# Side-chain substitutions in a minibinder against a HicB-like antitoxin

The target was a HicB-like antitoxin domain-containing protein from Providencia, possibly represented here by a single domain.

Target sequence: MFTYPVKLEKDKATGMYVASCRDLPLMNSVGDSIQCTLQESIHGLVTAVSIEIDEGRTIPSGSKIKNGEYAIPLPEWVATKASLHNAMIESGLQNTE

Starting binder sequence: SAKALVKALKEAAKDDKKRDENFRAVLRKHHPNASNDVIDVMGDVVADVYDEYPAEKKSIDELKDLIVKGFRAFLSSDPASWRRRRARR

Predicted starting complex, target first:
């Protein structure tokens, strides 16, 4: 299941919100409201997954939500790509460079 | 292993009437936990390789390379492009 725990932290100096995901360390997004930052976090997750695919790394399943985290699903098309990519790794259908 | 999968797909291709059904069955056996959408995409890619190339004349390694190229094309595609291809089938 590719639904990820996203944590928002408010930077008190700027008033901006920063989103991160403990399952996808490359994911980062920012916004000036909670709603805006959550919308940007969808793009942040897609970008992080795309980089992991390009690097040939397995795409992890989302961890269970902890108190205060937001459950953000990958768009269905990206989830299908992540699943296919993981299946290719499992079968050894990865080219090495 | 990738060669074991490709050998099984080549064997599945021998039944012209059930070729594509047999491709999906082989892919399901090698990926028992994959979603139906993933099995369908993989099956479509394999079927496209068999439709576009004289696959029965290809070595196992050549077939593997063509199939991997097809999977990577899907990974690089957008949903509108892929939907247009499937609609033409």
């Amino acid at each position: 299941m590719f639904t990820y725990p996203v944590k928002l932290e408010k930077d008190k100096a700027t008033g901006m919100y920063v989103a991160s995901c403990r399952d996808l360390p490359l994911m980062n997004s920012v916004g000036d409201s909670i709603q805006c930052t959550l919308q940007e976090s969808i793009h942040g997750l897609v970008t992080a997954v795309s980089i992991e695919i390009d690097e040939g790394r397995t795409i992890p399943s989302g961890s269970k939500i902890k108190n205060g985290e937001y459950a953000i699903p990958l768009p269905e098309w990206v989830a299908t790509k992540a699943s296919l990519h993981n299946a290719m790794i499992e079968s050894g259908l990865q080219n090495t460079e | 292993s990738a060669k074991a999968l490709v050998k099984a797909l080549k064997e599945a291709a021998k039944d012209d009437k059930k070729r594509d059904e047999n491709f999906r069955a082989v892919l399901r056996k090698h990926h028992p936990n994959a979603s139906n959408d993933v099995i369908d995409v993989m099956g479509d890619v394999v079927a496209d390789v068999y439709d576009e190339y004289p696959a029965e004349k290809k070595s196992i390694d050549e077939l593997k390379d063509l199939i991997v190229k097809g999977f990577r094309a899907f990974l690089s595609s957008d949903p509108a492009s892929w939907r247009r291809r499937r609609a033409r089938r």

All structures and outcomes described here were predicted by computation, and none was measured.

## Helix 4 and the hydrophobic patch

For L5V+F71L+R72T+L75E, the model indicated impaired binding, and the starting sequence remained the working design. In the binder's helix 4, Leu75 had rested against the target's Lys81 and Leu84. Glu75 instead reached the target's Ile53 and Met88 and hydrogen-bonded to His85. Both it and Leu71 lost the target's Leu84, while Val5 and Thr72 stayed peripheral. Poorer cover of that nonpolar side chain may have outweighed the new bond.

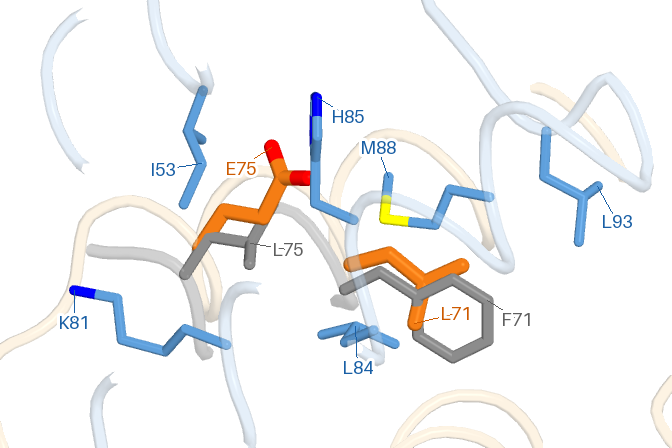
L75E and F71L near the target's Lys81, Leu84, His85 and Met88, with old side chains gray, new ones orange and target residues blue. Throughout, dashed lines are the polar contacts of just the one model drawn; the description keeps to bonds found in a majority of the models.

As a result of F71L+F74Y, predicted affinity increased, and this became the working design. Binder Leu71 kept the target's Leu84 and Met88 but lost Leu93, while Tyr74 kept Lys81 and Leu84 but lost Trp77 and Thr80. Although binder Val38 gained contact with the target's Leu84, the contacts did not readily explain the improvement.

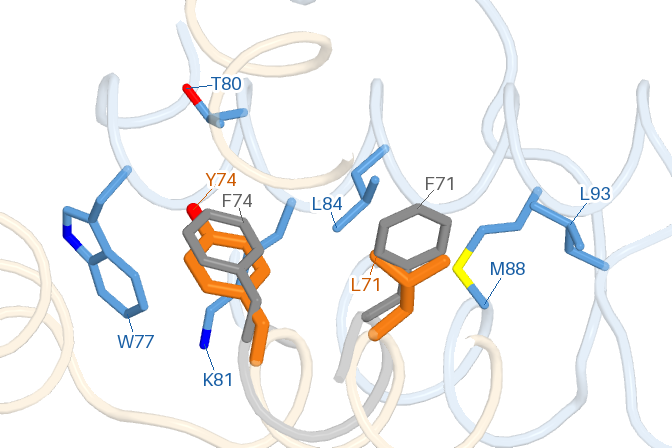
F74Y and F71L with the target's Trp77, Thr80, Lys81, Leu84, Met88 and Leu93.

The M42F+V68K variant, built from the working design, was predicted to be much the weaker binder. Phe42, in helix 3, extended from the target's Leu84 to Leu93, and Lys68 added a hydrogen bond to the target's Asn95. The added contacts may have concealed crowding by the ring, or the cost of placing a charge beside a leucine.

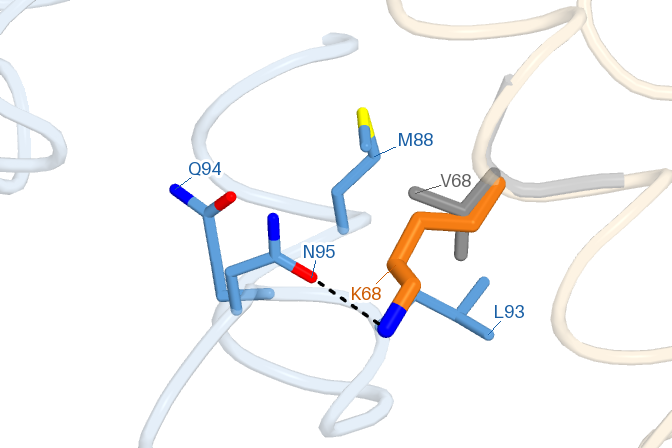
V68K with the target's Met88, Leu93, Gln94 and Asn95.

With Y53H+L71F installed, the binder was expected to be about equivalent, and the working design stood. Binder loop position 53 made no stable target contact with either side chain. Phe71 regained the target's Leu93 without evident benefit, suggesting that either hydrophobic residue could serve there.

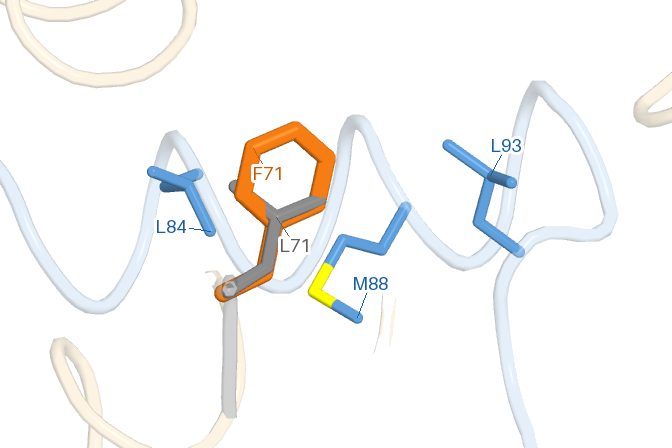
L71F with the target's Leu84, Met88 and Leu93.

## Helix 3 and the adjoining surfaces

The model indicated severely impaired binding for D37H+L75W and could not place the variant reliably. Binder Asp37 had only grazed the target's Thr80, whereas Leu75 had fitted against Lys81, Leu84 and His85. Tryptophan may have been too large for that site, although the histidine could also have contributed.

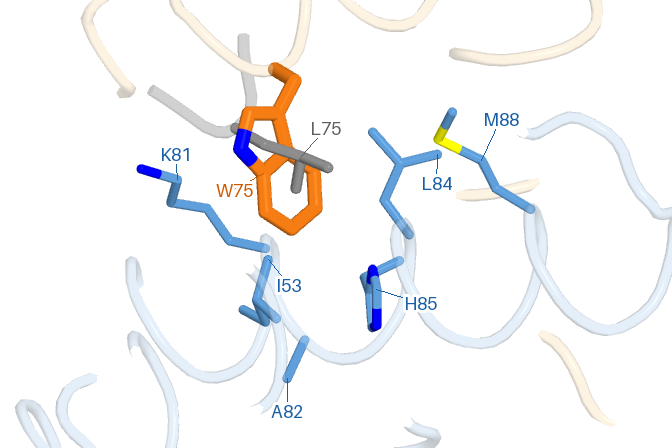
L75W with the target's Lys81, Leu84, His85 and Met88.

Predicted affinity fell sharply with V38Y+Y74D, and again no dependable binding arrangement emerged. Binder Val38 had lain against the target's Ser83 and Leu84, and Tyr74 against Lys81 and Leu84. Adding bulk at one site and exchanging a ring for a carboxylate at the other plausibly disrupted the fit around that leucine.

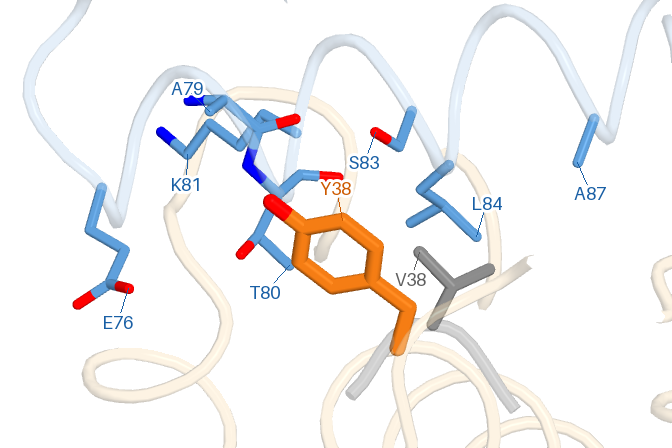
V38Y, overlaid on the earlier design's pose, near the target's Thr80, Ser83, Leu84 and Ala87.

## The loop before helix 3 and its neighbors

Built from the same working design, S1Y+H31Q was computed to be a far weaker binder. Tyr1 lay against the target's Glu90 and Ser91, where serine had scarcely reached. Gln31 preserved the histidine's contact with the target's Ala87 and added hydrogen bonds to its backbone and to Ser91. Binder Tyr74 lost the target's Lys81, but the contacts otherwise left so large a decline unexplained.

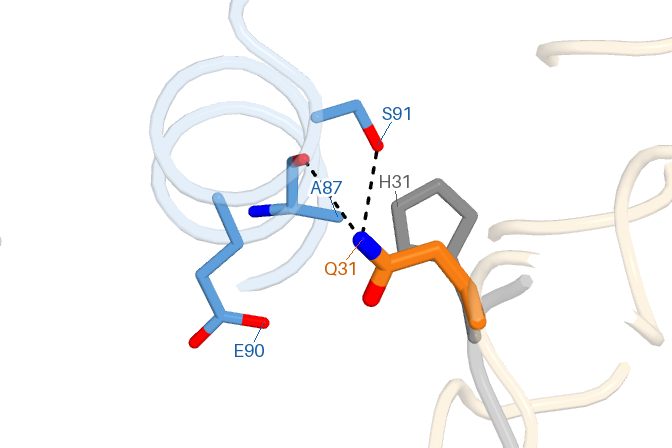
H31Q with the target's Ala87, Glu90 and Ser91.

With H31T+N33S+V38A+L71F installed, the binder was predicted to be superior, and it became the working design. Thr31 retained the target's Ala87, Ala38 retained Ser83 and Leu84, and Phe71 recovered Leu93. Ser33 hydrogen-bonded to the target's Glu90, where asparagine had made no lasting contact. Binder Pro32 also met that glutamate, and Ser35 bonded through its backbone to the target's Ser83. Smaller side chains may have let the loop settle closer, though no substitution could be credited alone.

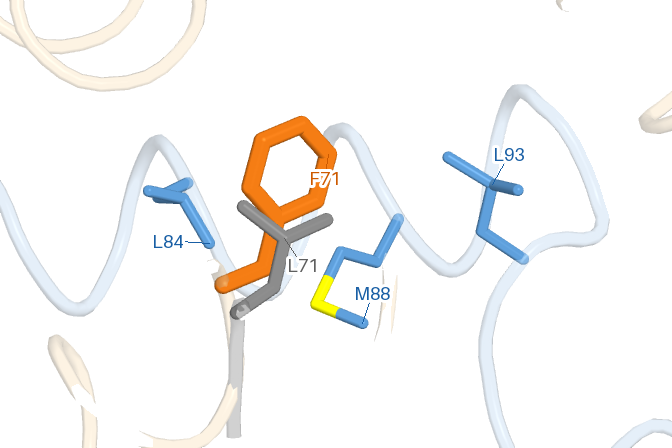
L71F with the target's Leu84, Met88 and Leu93.

For S1H+A2E+S35Y+L75W, the model indicated greatly impaired binding and an uncertain placement. Binder Ser1 had been marginal, but Ala2 had formed a backbone hydrogen bond with the target's Ser91, Ser35 had bonded to Ser83, and Leu75 had covered Lys81 and Leu84. Larger residues probably fitted these close approaches poorly, consistent with the earlier tryptophan variant.

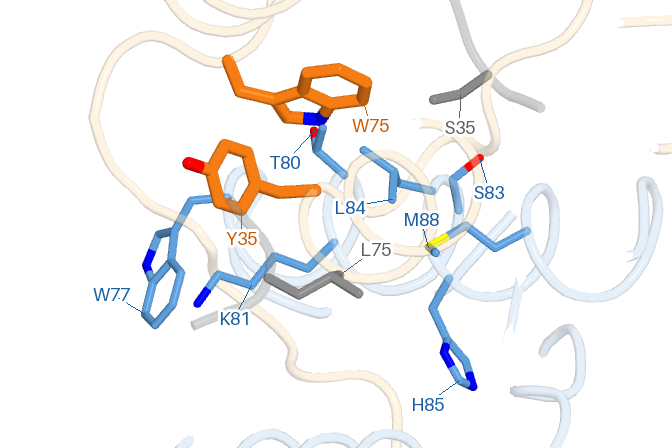
L75W and S35Y, overlaid on the earlier design's pose, near the target's Lys81, Ser83, Leu84 and His85.

## The aromatic positions and the interface rim

Predicted affinity held about steady with I60V+Y74F, leaving the working design unchanged. Binder position 60 had no persistent target contact. Phe74 met the target's Thr80, Lys81 and Leu84 just as tyrosine had in this background, implying that the hydroxyl contributed little.

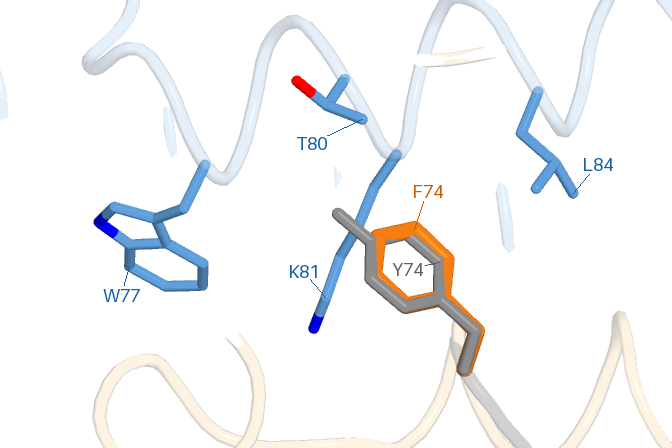
Y74F with the target's Trp77, Thr80, Lys81 and Leu84.

The L5Y+S33K variant was modelled as weaker than the working design. In helix 1, Tyr5 kept the leucine's contact with the target's Leu93 and added Ser91. Lys33 lost the serine's hydrogen bond to the target's Glu90 and only brushed it despite their opposite charges, while binder Pro32 lost its contact there. Either larger residue might have disturbed this edge.

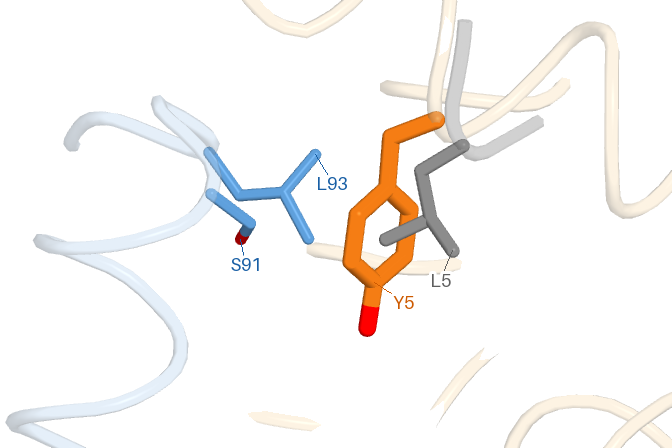
L5Y with the target's Ser91 and Leu93.

With S33A+D37W+F71R+P79R installed, the binder was expected to be far inferior, and its position could not be settled. Binder Phe71 had spanned the target's Leu84, Met88 and Leu93, a nonpolar surface probably ill suited to arginine. The other substitutions removed the hydroxyl that bonded to the target's Glu90, added bulk beside Thr80 and replaced the proline against Trp77, so the cause remained ambiguous.

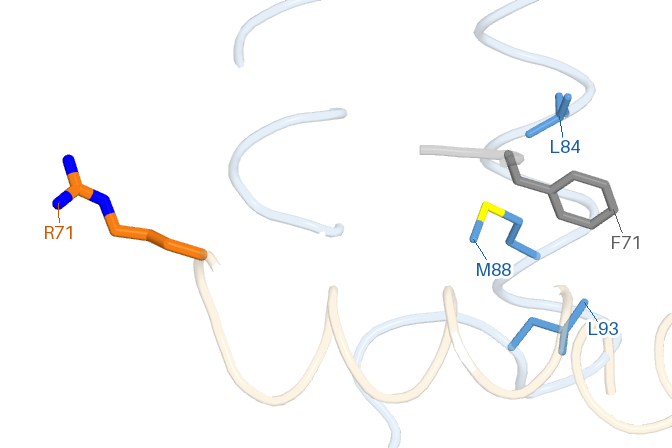
F71R, overlaid on the earlier design's pose, with the target's Leu84, Met88 and Leu93.

The model indicated essentially unaltered binding for H30R+P32E+S33N+D37S, which was not adopted. Binder Arg30 remained peripheral, and Glu32 and Asn33 gave up their predecessors' close contacts with the target's Glu90. Ser37 kept the aspartate's contact with the target's Thr80 and added a hydrogen bond. Either that bond compensated, or the glutamate contacts mattered little.

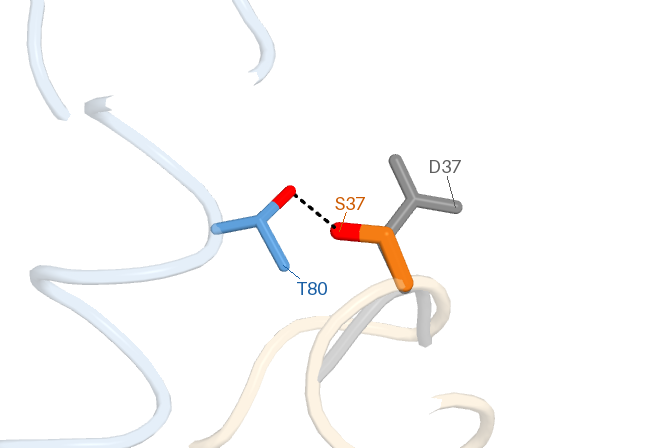
D37S with the target's Thr80.

## Backbone contacts and the end of helix 4

As a result of A2I+P32Q, predicted affinity decreased. Binder Ile2 lost the alanine's backbone bond to the target's Ser91 and its contacts with Gly92 and Leu93. Gln32 exchanged the proline's packing against the target's Glu90 for a hydrogen bond involving the backbone. Since proline had been replaceable in the preceding design, the branched isoleucine was the likelier cause, perhaps holding helix 1 away.

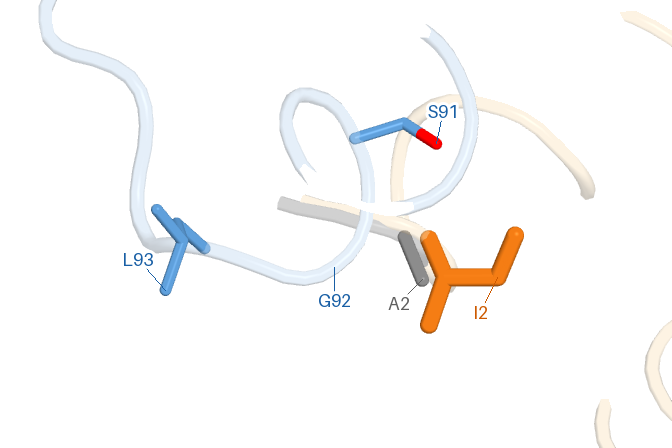
A2I with the target's Ser91, Gly92 and Leu93.

The Y74F+S76R variant was predicted to be neither appreciably stronger nor weaker than the working design, and was set aside. Binder Phe74 preserved the tyrosine's contacts, and Arg76, like serine, only skimmed the target's Lys81, apparently too loosely for their like charges to matter.

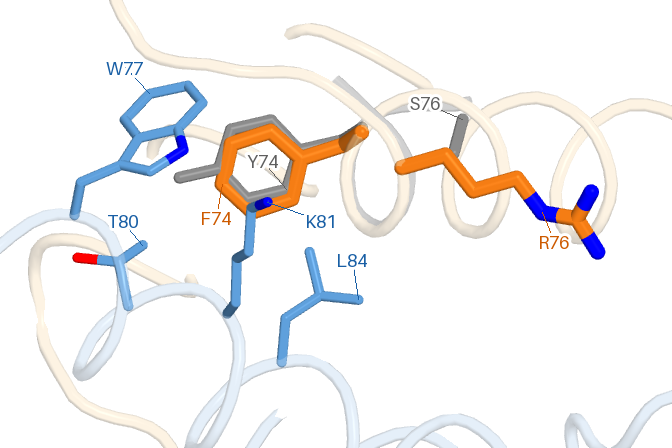
Y74F and S76R near the target's Trp77, Thr80, Lys81 and Leu84.

With P54D+Y74F installed, the binder was again expected to be roughly equivalent, and the working design was kept. Binder loop position 54 formed no steady target contact, and Phe74 still covered the target's Thr80, Lys81 and Leu84, supporting the interchangeability of the two rings in this background.

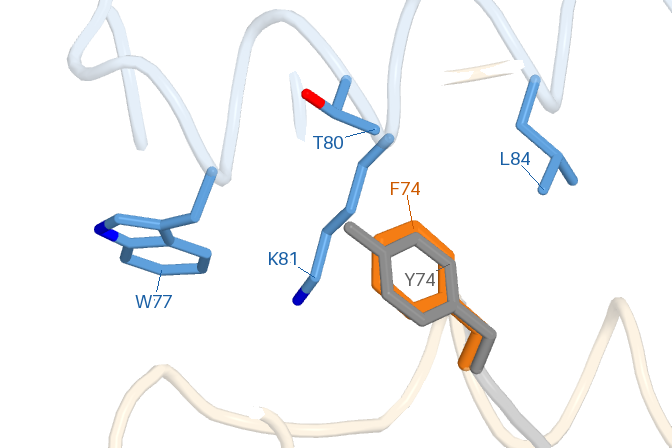
Y74F with the target's Trp77, Thr80, Lys81 and Leu84.

For A34E+S35P+R72K+S76R, the model indicated heavily impaired binding. Binder Glu34 pressed against the target's Ser83 and Ala87, where alanine had hardly reached, bringing its negative charge close to Glu90. Pro35, lacking both a backbone amide hydrogen and a hydroxyl, lost the serine's bonds to the target's Ser83, and Lys72 lost the arginine's bond to Asn95. Since Arg76 had been tolerated before, repulsion and lost hydrogen bonds were the more plausible causes.

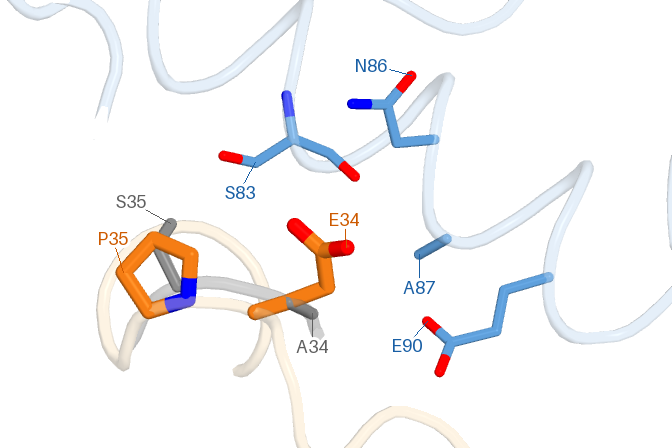
A34E and S35P with the target's Ser83, Asn86, Ala87 and Glu90.

## What the target favored

The best design overall came from H31T+N33S+V38A+L71F. It differed from the start by H31T+N33S+V38A+F74Y, position 71 having returned to phenylalanine, and was predicted to bind far better, with a confidently modelled interface.

Final binder sequence: SAKALVKALKEAAKDDKKRDENFRAVLRKHTPSASNDAIDVMGDVVADVYDEYPAEKKSIDELKDLIVKGFRAYLSSDPASWRRRRARR

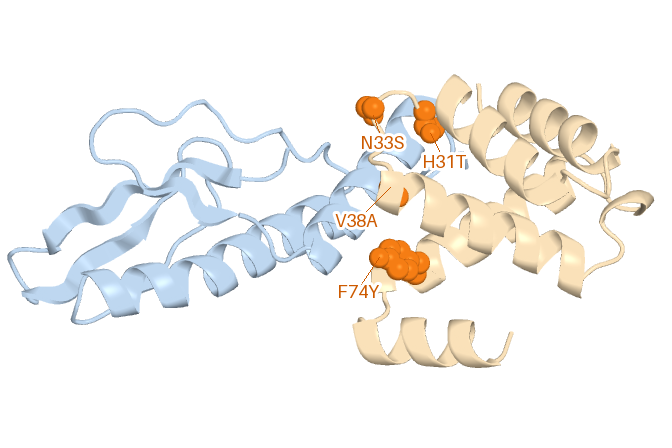
The whole final complex, with the target pale blue, the binder pale orange and side chains differing from the start as orange spheres.

The predictions favored nonpolar cover of the target's Leu84, Met88 and Leu93. The binder supplied it with phenylalanine or leucine at 71, tyrosine or phenylalanine at 74 and leucine at 75, supported by Met42 and Val68. They also favored compact binder residues at close approaches: Ala2 beside the target's Ser91, Ala38 against Ser83 and Leu84, and a short loop side chain such as Thr31 against Ala87. Binder Ser35 bonded to the target's Ser83, whereas the bond from Ser33 to Glu90 appeared replaceable.

Because substitutions were always combined, the features to avoid remained inferences. The predictions disfavored designs with charges at binder positions 68, 71, 74 or 75, large rings at 37, 38, 42 or 75, a larger residue at 2, or glutamate at 34 together with proline at 35. Additional contacts alone did not ensure better predicted binding.